Nanobody substitutions against a Bacillaceae protein-glutamate methylesterase

The target was a protein-glutamate methylesterase from Bacillaceae, possibly a single domain of the enzyme. The site addressed by the binder, a nanobody, combined several loops with parts of helices and strands.

Target sequence: MLNDLPGNLNAPILIVQHMPAGFTKSLASRLNGLSSLSVKEAEDGDILKNGTAYIAPGGFHLTAARSGRDLVIHLDESPPRNGHRPSVDVMFESVGEIKEIRKIAVIMTGMGADGRNGLVAMKKSGEVKAIAESKESSIVFGMPRAVIESGLADEVQNIERIAESILKYV

Starting nanobody: QVQLVETGGGLVQPGGSLKLSCAASGSFVRFDIYGWYRQAPGKQRELVATMSRDDRKLSEDSVKGRFTISRDNAKNTVYLQMNSLKPEDTAVYYCNAWVFRELGGEYWGQGTQVTVSS

A model of the two together, with the target as the first chain:
């Protein structure tokens, strides 16, 4: 999916995976080598740039907020949400509070339902396009199922088609 | 499809030992992180131990010196050797693994019950 997006993408990407502390920098480095996008582990205070993907470090929640004309990443160690730090719900809720931007929420394979409640919050706060991974391509059909069964998904796509769907809305 | 299957759980007396195994079906998958988690009744799932493909190991403080993660690449299997077991180690133990070639490359097993009771 990420490797299918162009390096000149006219949007930044924020990524949460439920990965243990100490491994997210290695993940970012590997994906940066495979992708046309710039991929990095997020740092507190990072200013979001088009064509860059920011991976939440294991052990920290990742949020984004507007600061002047910029969107800025904040990292914190507030308590786990749904048993996770980082949590998709925390990230989605923060993005939902940002006004006057287009939002694309992507929910892929994962155990549990993290992301569902954050997506509810995003949709209450404004317009967002939600893309959920299909059962057919999911390794663990938990997080996408929670979104789909709640009626929150605007599209349901196999993993190989998600990049194409993202590009429709960017 | 790649599946993770845990074995080796059971009932054991305090001070005893168990060795958990986690085998991956579909041996064409190479994992970058292996992990063991546990979930006790009424508690959230917690990390127990992890190791990288390069054999870097981390364990939670509560199990250090008692539990050892290891693997056998030829069998595509990861192990958790549990020694000096205590009643508070009673939980369902889950195998977890990651592949770094894609987002969402996390795999989970179904869990195996470990009960430590006199």
């Amino acid at each position: 999916m990420l490797n299918d997006l162009p390096g000149n993408l006219n949007a930044p990407i924020l990524i949460v995976q439920h990965m243990p502390a100490g491994f997210t920098k290695s993940l970012a480095s590997r994906l940066n080598g495979l992708s046309s996008l710039s991929v990095k582990e997020a740092e507190d205070g990072d200013i979001l740039k088009n064509g860059t993907a920011y991976i939440a470090p294991g052990g920290f929640h990742l949020t984004a907020a507007r600061s002047g004309r910029d969107l800025v990443i904040h990292l914190d160690e507030s308590p786990p949400r749904n048993g996770h730090r980082p949590s998709v719900d925390v990230m989605f809720e923060s993005v939902g509070e940002i006004k006057e931007i287009r939002k694309i929420a992507v929910i892929m394979t994962g155990m549990g339902a993290d992301g569902r409640n954050g997506l509810v919050a995003m949709k209450k706060s404004g317009e967002v396009k939600a893309i959920a991974e299909s059962k057919e391509s999911s390794i663990v059909f938990g997080m996408p199922r929670a979104v789909i069964e709640s009626g929150l998904a605007d599209e349901v796509q196999n993993i190989e088609r998600i990049a194409e769907s993202i590009l429709k809305y960017v | 499809q790649v599946q993770l299957v845990e074995t080796g759980g059971g009932l054991v007396q305090p001070g005893g030992s168990l060795k958990l195994s986690c085998a991956a079906s579909g041996s064409f998958v190479r994992f970058d992180i292996y992990g063991w988690y546990r979930q006790a009744p009424g508690k959230q799932r917690e990390l127990v131990a992890t190791m990288s493909r390069d054999d870097r190991k981390l364990s939670e403080d509560s199990v250090k010196g008692r539990f050892t993660i290891s693997r056998d690449n030829a069998k595509n299997t990861v192990y958790l050797q549990m020694n000096s077991l205590k009643p508070e180690d009673t939980a369902v133990y889950y195998c977890n693994a990651w592949v770094f070639r894609e987002l969402g490359g996390e795999y989970w097993g179904q869990g195996t019950q470990v009960t430590v009771s006199s």

All structures and binding effects described here were predicted by computer, and none was measured experimentally. Numbering is sequential along each chain and follows no antibody scheme. Each round made one substitution in the reference, meaning the best design so far, and was compared with it.

1. Changing W to Y at position 98, in CDR3, was predicted to make the nanobody bind far more weakly. The tryptophan had rested against target loop residues Q17, H18 and M19, whereas the variant could not be placed reliably. Tyrosine's smaller ring may have covered this stretch less well.

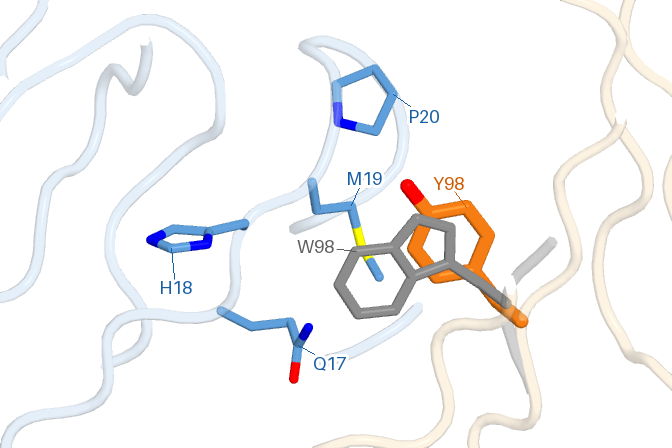
W to Y at position 98, with the old side chain in gray, the new one in orange, and target Q17, H18, M19 and P20 in blue. Here and below, any dashes link polar atoms that lie close in one sampled model; the text counts only contacts that most of the models share.

2. With W to Q at position 98, predicted binding was again far weaker. No dependable binding mode emerged to replace the contacts with target Q17, H18 and M19. Glutamine can donate a hydrogen bond, as tryptophan can, so the missing feature was probably the broad aromatic face.

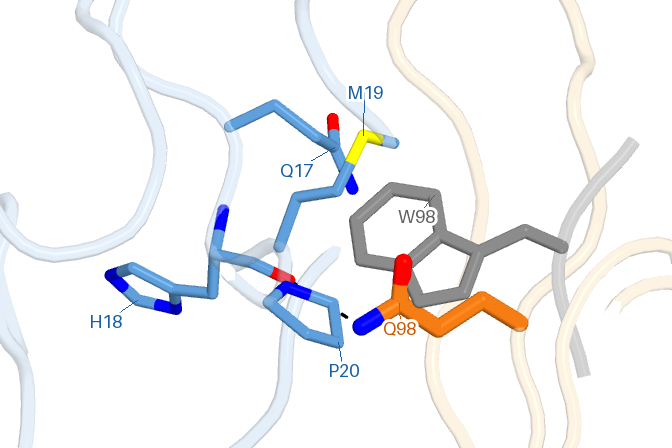
W to Q at position 98, beside target Q17, H18, M19 and P20.

3. The variant with L to H at position 103, in CDR3, was predicted to bind much more weakly. Leucine had nestled among target L2, I15, Q17 and L31, while histidine left the binder's placement uncertain. A polar ring was likely a poor match for these mostly aliphatic neighbors.

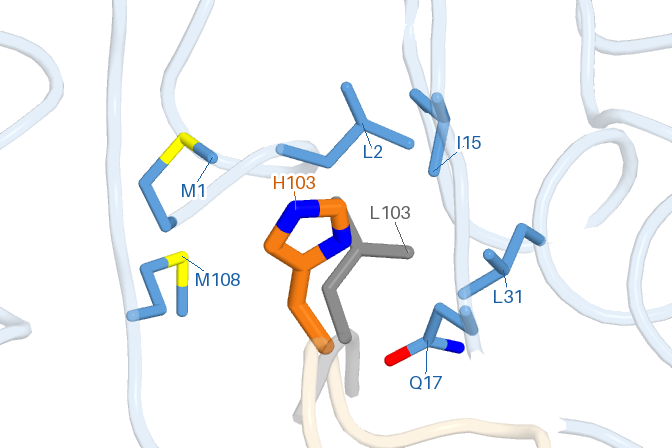
L to H at position 103, overlaid on the reference pose among target L2, I15, Q17 and L31.

4. Far weaker binding was also predicted for L to G at position 103. Glycine removed the side chain that had met target L2, I15, Q17 and L31, and the complex could not be modelled with confidence. Lost hydrophobic contact and a more flexible loop could both have contributed.

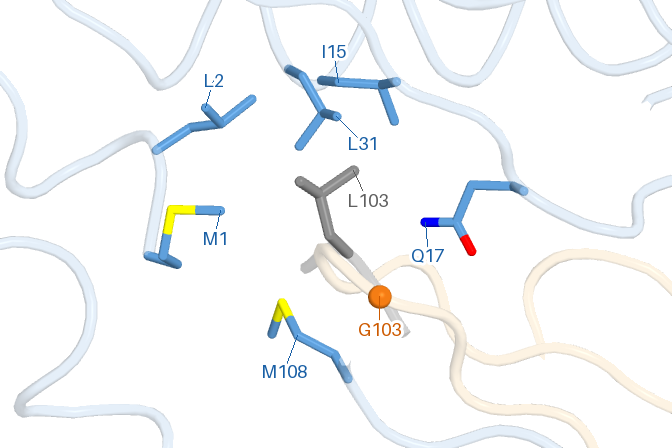
L to G at position 103, with target L2, I15, Q17 and L31.

5. After L to I at position 103, the nanobody was predicted to bind more weakly, though the drop was smaller than with histidine or glycine. Isoleucine kept leucine's size and hydrophobicity but still gave no reliable pose. The patch around target I15 and L31 seemed sensitive even to where the side chain branched.

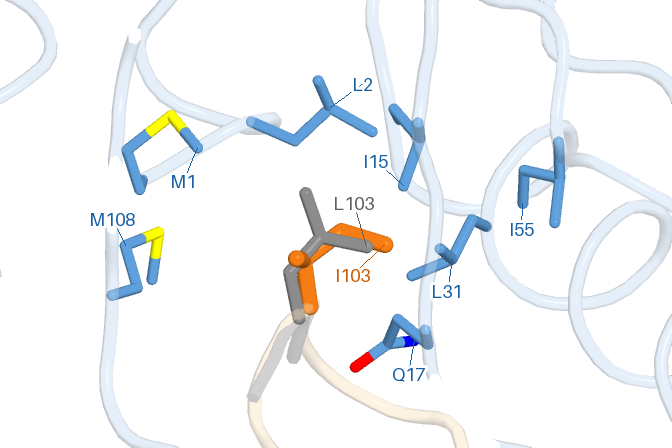
L to I at position 103, near target L2, I15, Q17, L31 and I55.

6. Substituting S to I at position 52, in CDR2, gave a design predicted to bind far more weakly. Serine had only grazed target F23, and the variant's orientation was unresolved. A bulky, branched residue may have crowded this spot, although so light a contact offered little evidence.

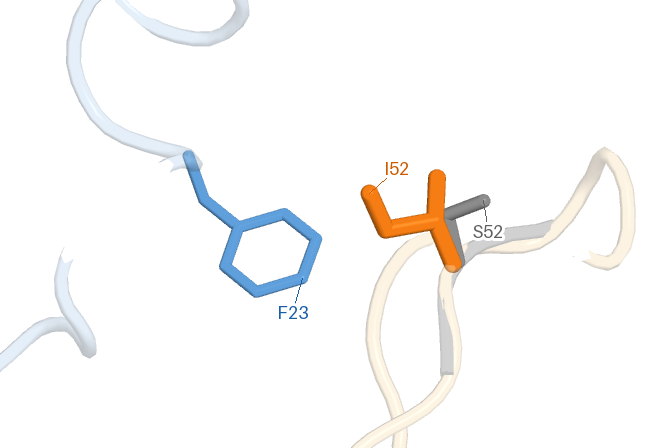
S to I at position 52, superimposed on the reference pose next to target F23.

7. With I to L at position 33, in CDR1, the nanobody was predicted to bind more tightly. Isoleucine had contacted target M19 and F23; leucine kept only F23 in this model, but binder S52 and R56 now also pressed against that ring. Moving the branch point plausibly let CDR2 close around it. This design became the reference.

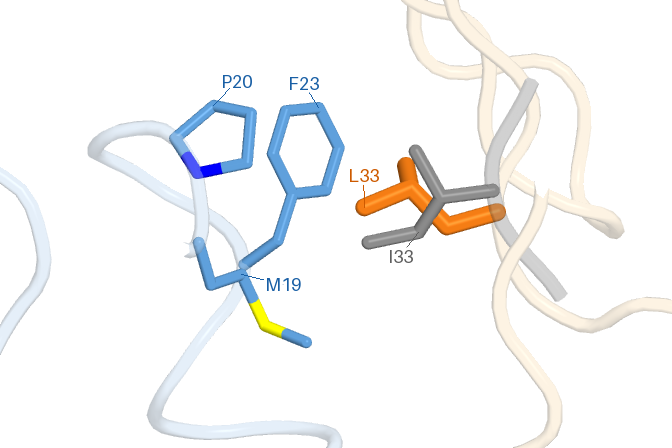
I to L at position 33, with target M19, P20 and F23.

8. Predicted binding became much weaker with F to L at position 100, in CDR3. Phenylalanine had bridged target loop residue M19 and helix residues S26, L27 and R30, and the variant lacked a trustworthy pose. Leucine, though hydrophobic, probably had neither the reach nor the flat shape for that space.

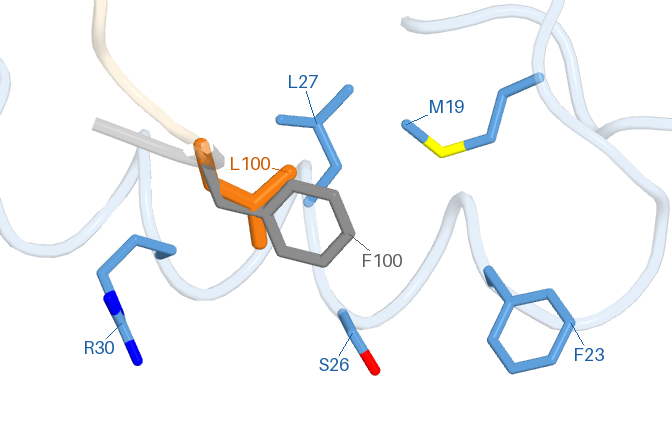
F to L at position 100, overlaid on the reference pose near target M19, S26, L27 and R30.

9. The design carrying Y to G at position 107, in CDR3, was predicted to bind far more weakly. Tyrosine had lain against target loop residue I139, and without it the binder had no well-defined placement. Glycine presumably left that nonpolar side chain uncovered and may have loosened CDR3.

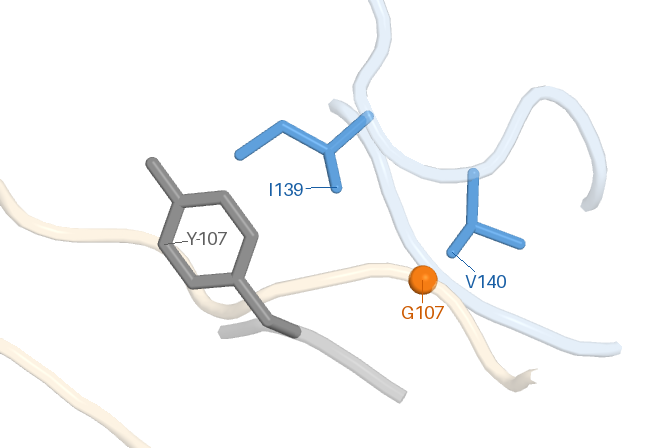
Y to G at position 107, laid onto the reference pose beside target I139 and V140.

10. For Y to N at position 107, the prediction was likewise far weaker binding. The model was too uncertain to show anything replacing the contact with target I139. Together with round 9, this suggested a need for more nonpolar surface than a short amide could offer.

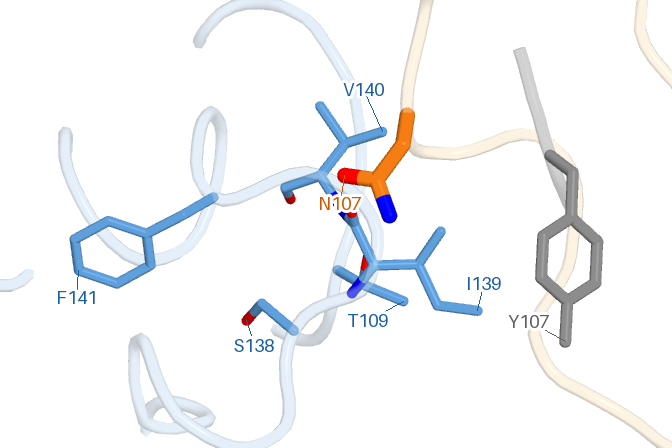
Y to N at position 107, superimposed on the reference pose with target T109, I139, V140 and F141.

11. Changing W to F at position 98 produced a nanobody predicted to bind more weakly. Phenylalanine retained target M19 but lost Q17 and H18. Binder L58 also lost its packing against target F23, as did binder L103 against target Q17. As in rounds 1 and 2, the full indole appeared to matter, perhaps also for seating the rest of the interface.

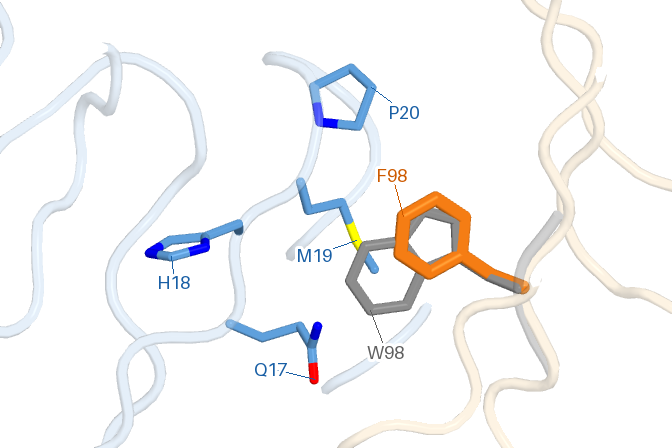
W to F at position 98, alongside target Q17, H18, M19 and P20.

12. Much weaker binding was predicted for R to F at position 56, in CDR2. Both side chains contacted target F23, but only arginine hydrogen-bonded to the backbone of target G22. Binder S52 also stopped packing against F23. An aromatic contact apparently could not make up for the polar anchor.

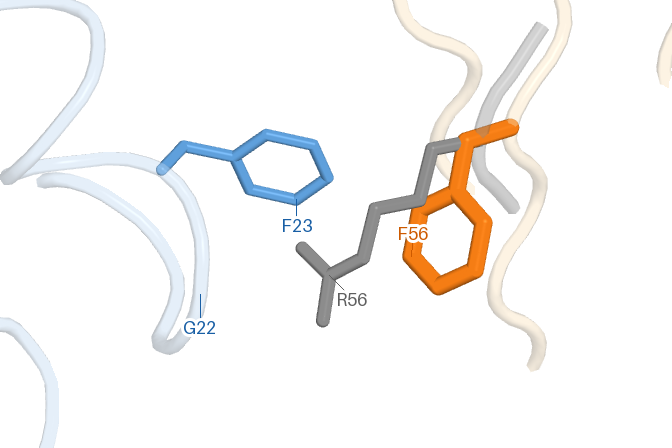
R to F at position 56, by target G22 and F23.

13. With F to S at position 100, the binder was predicted to bind far more weakly. The ring's contacts with target M19, S26, L27 and R30 gave way to an uncertain pose. Small, polar serine probably left the space between loop and helix unfilled.

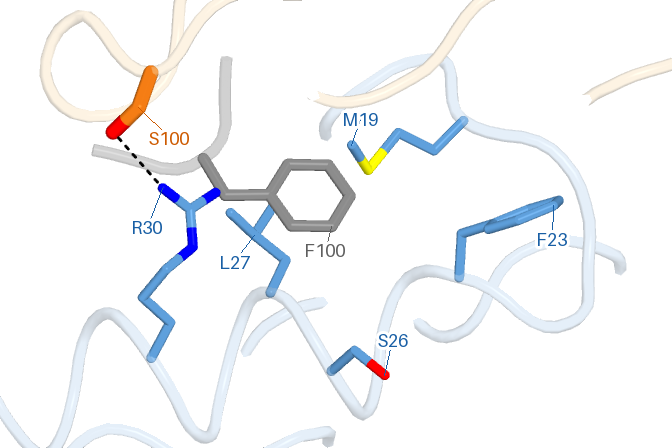
F to S at position 100, with target M19, F23, S26, L27 and R30.

14. The substitution F to Y at position 100 also weakened predicted binding greatly. It added only a hydroxyl to the ring that had met target M19 and the helix, yet no reliable complex resulted. That group may have lacked room or a hydrogen-bond partner. All three replacements pointed to a close fit around phenylalanine.

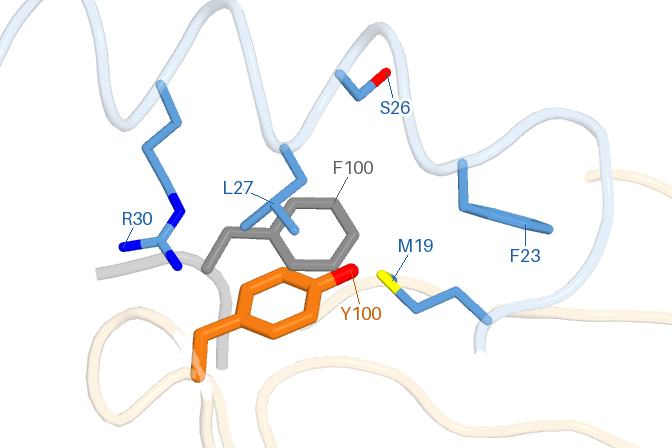
F to Y at position 100, among target M19, F23, S26, L27 and R30.

15. After L to E at position 58, in CDR2, the design was predicted to bind much more weakly. Leucine had formed part of the cluster around target F23, whereas the glutamate variant could not be positioned confidently. Burying a negative charge beside that ring was likely costly.

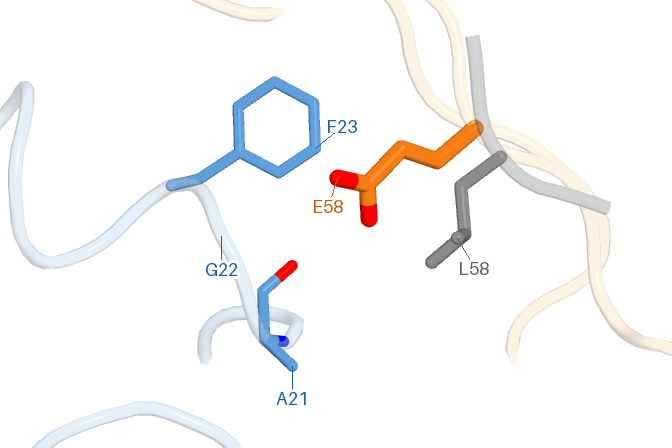
L to E at position 58, near target A21, G22 and F23.

16. Changing E to R at position 102, in CDR3, gave a design predicted to bind far more tightly. Glutamate had only brushed target L31, while arginine lightly touched target L27, L31, T109, E133, I139 and I159. A positive charge near acidic E133 may have helped, but no salt bridge was seen, and these glancing contacts did not fully explain the gain. The design, which retained L33, became the reference.

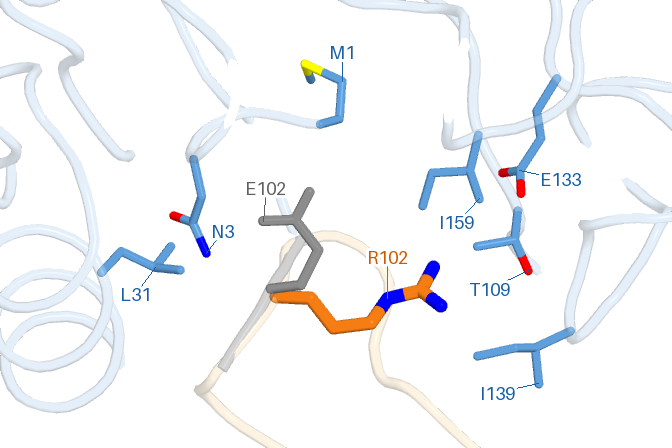
E to R at position 102, with target L31, T109, E133, I139 and I159.

17. The variant with G to Y at position 105, in CDR3, was predicted to bind far more weakly. Glycine had scarcely touched target I139, whereas tyrosine packed against both I139 and I159. However, the backbone of binder G104 lost its hydrogen bond to target Q17, suggesting that accommodating the ring had shifted the loop.

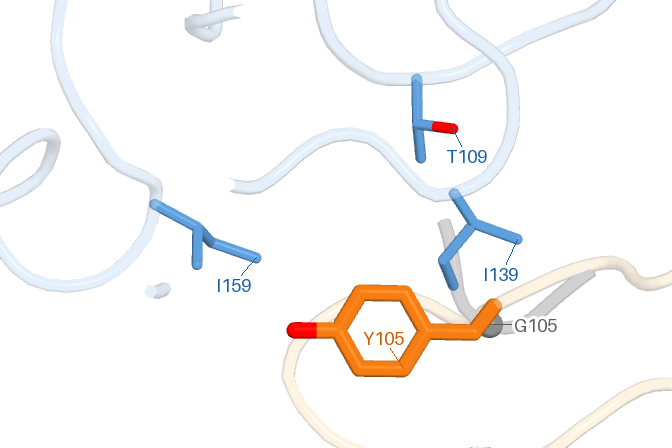
G to Y at position 105, beside target T109, I139 and I159.

The best design overall came from round 16 and combined I to L at position 33 with E to R at position 102. It was predicted to bind far more tightly than the starting nanobody, and its interface was modelled with confidence.

Final nanobody: QVQLVETGGGLVQPGGSLKLSCAASGSFVRFDLYGWYRQAPGKQRELVATMSRDDRKLSEDSVKGRFTISRDNAKNTVYLQMNSLKPEDTAVYYCNAWVFRRLGGEYWGQGTQVTVSS

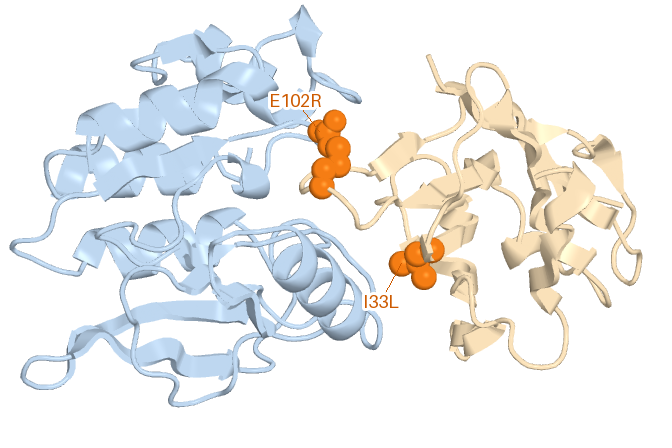
The whole final complex, with the target in pale blue, the binder in pale orange, and the side chains that differ from the start as orange spheres.

The predictions favored a binder that surrounded target F23, here with L33, T50, S52, R56 and L58. Leucine was preferred to isoleucine at position 33, where it also reached target M19 in the final model, and to glutamate at 58. Small serine suited position 52, and arginine at 56 supplied hydrogen bonds to target G22 and S26. Framework contacts, left untested, joined binder L47 to target P20 and binder R45 and W108 to target M111.

In CDR3, the predictions favored tryptophan at 98 along target Q17 to M19, phenylalanine at 100 between loop and helix, leucine at 103 in the aliphatic patch, and tyrosine at 107 against target I139. They preferred arginine to glutamate at 102, and glycine to tyrosine at 105, where glycine preserved the neighboring backbone hydrogen bond. They argued against shrinking the hydrophobic anchors or making them more polar, adding bulk at 52 or 105, and assuming that similar side chains were interchangeable.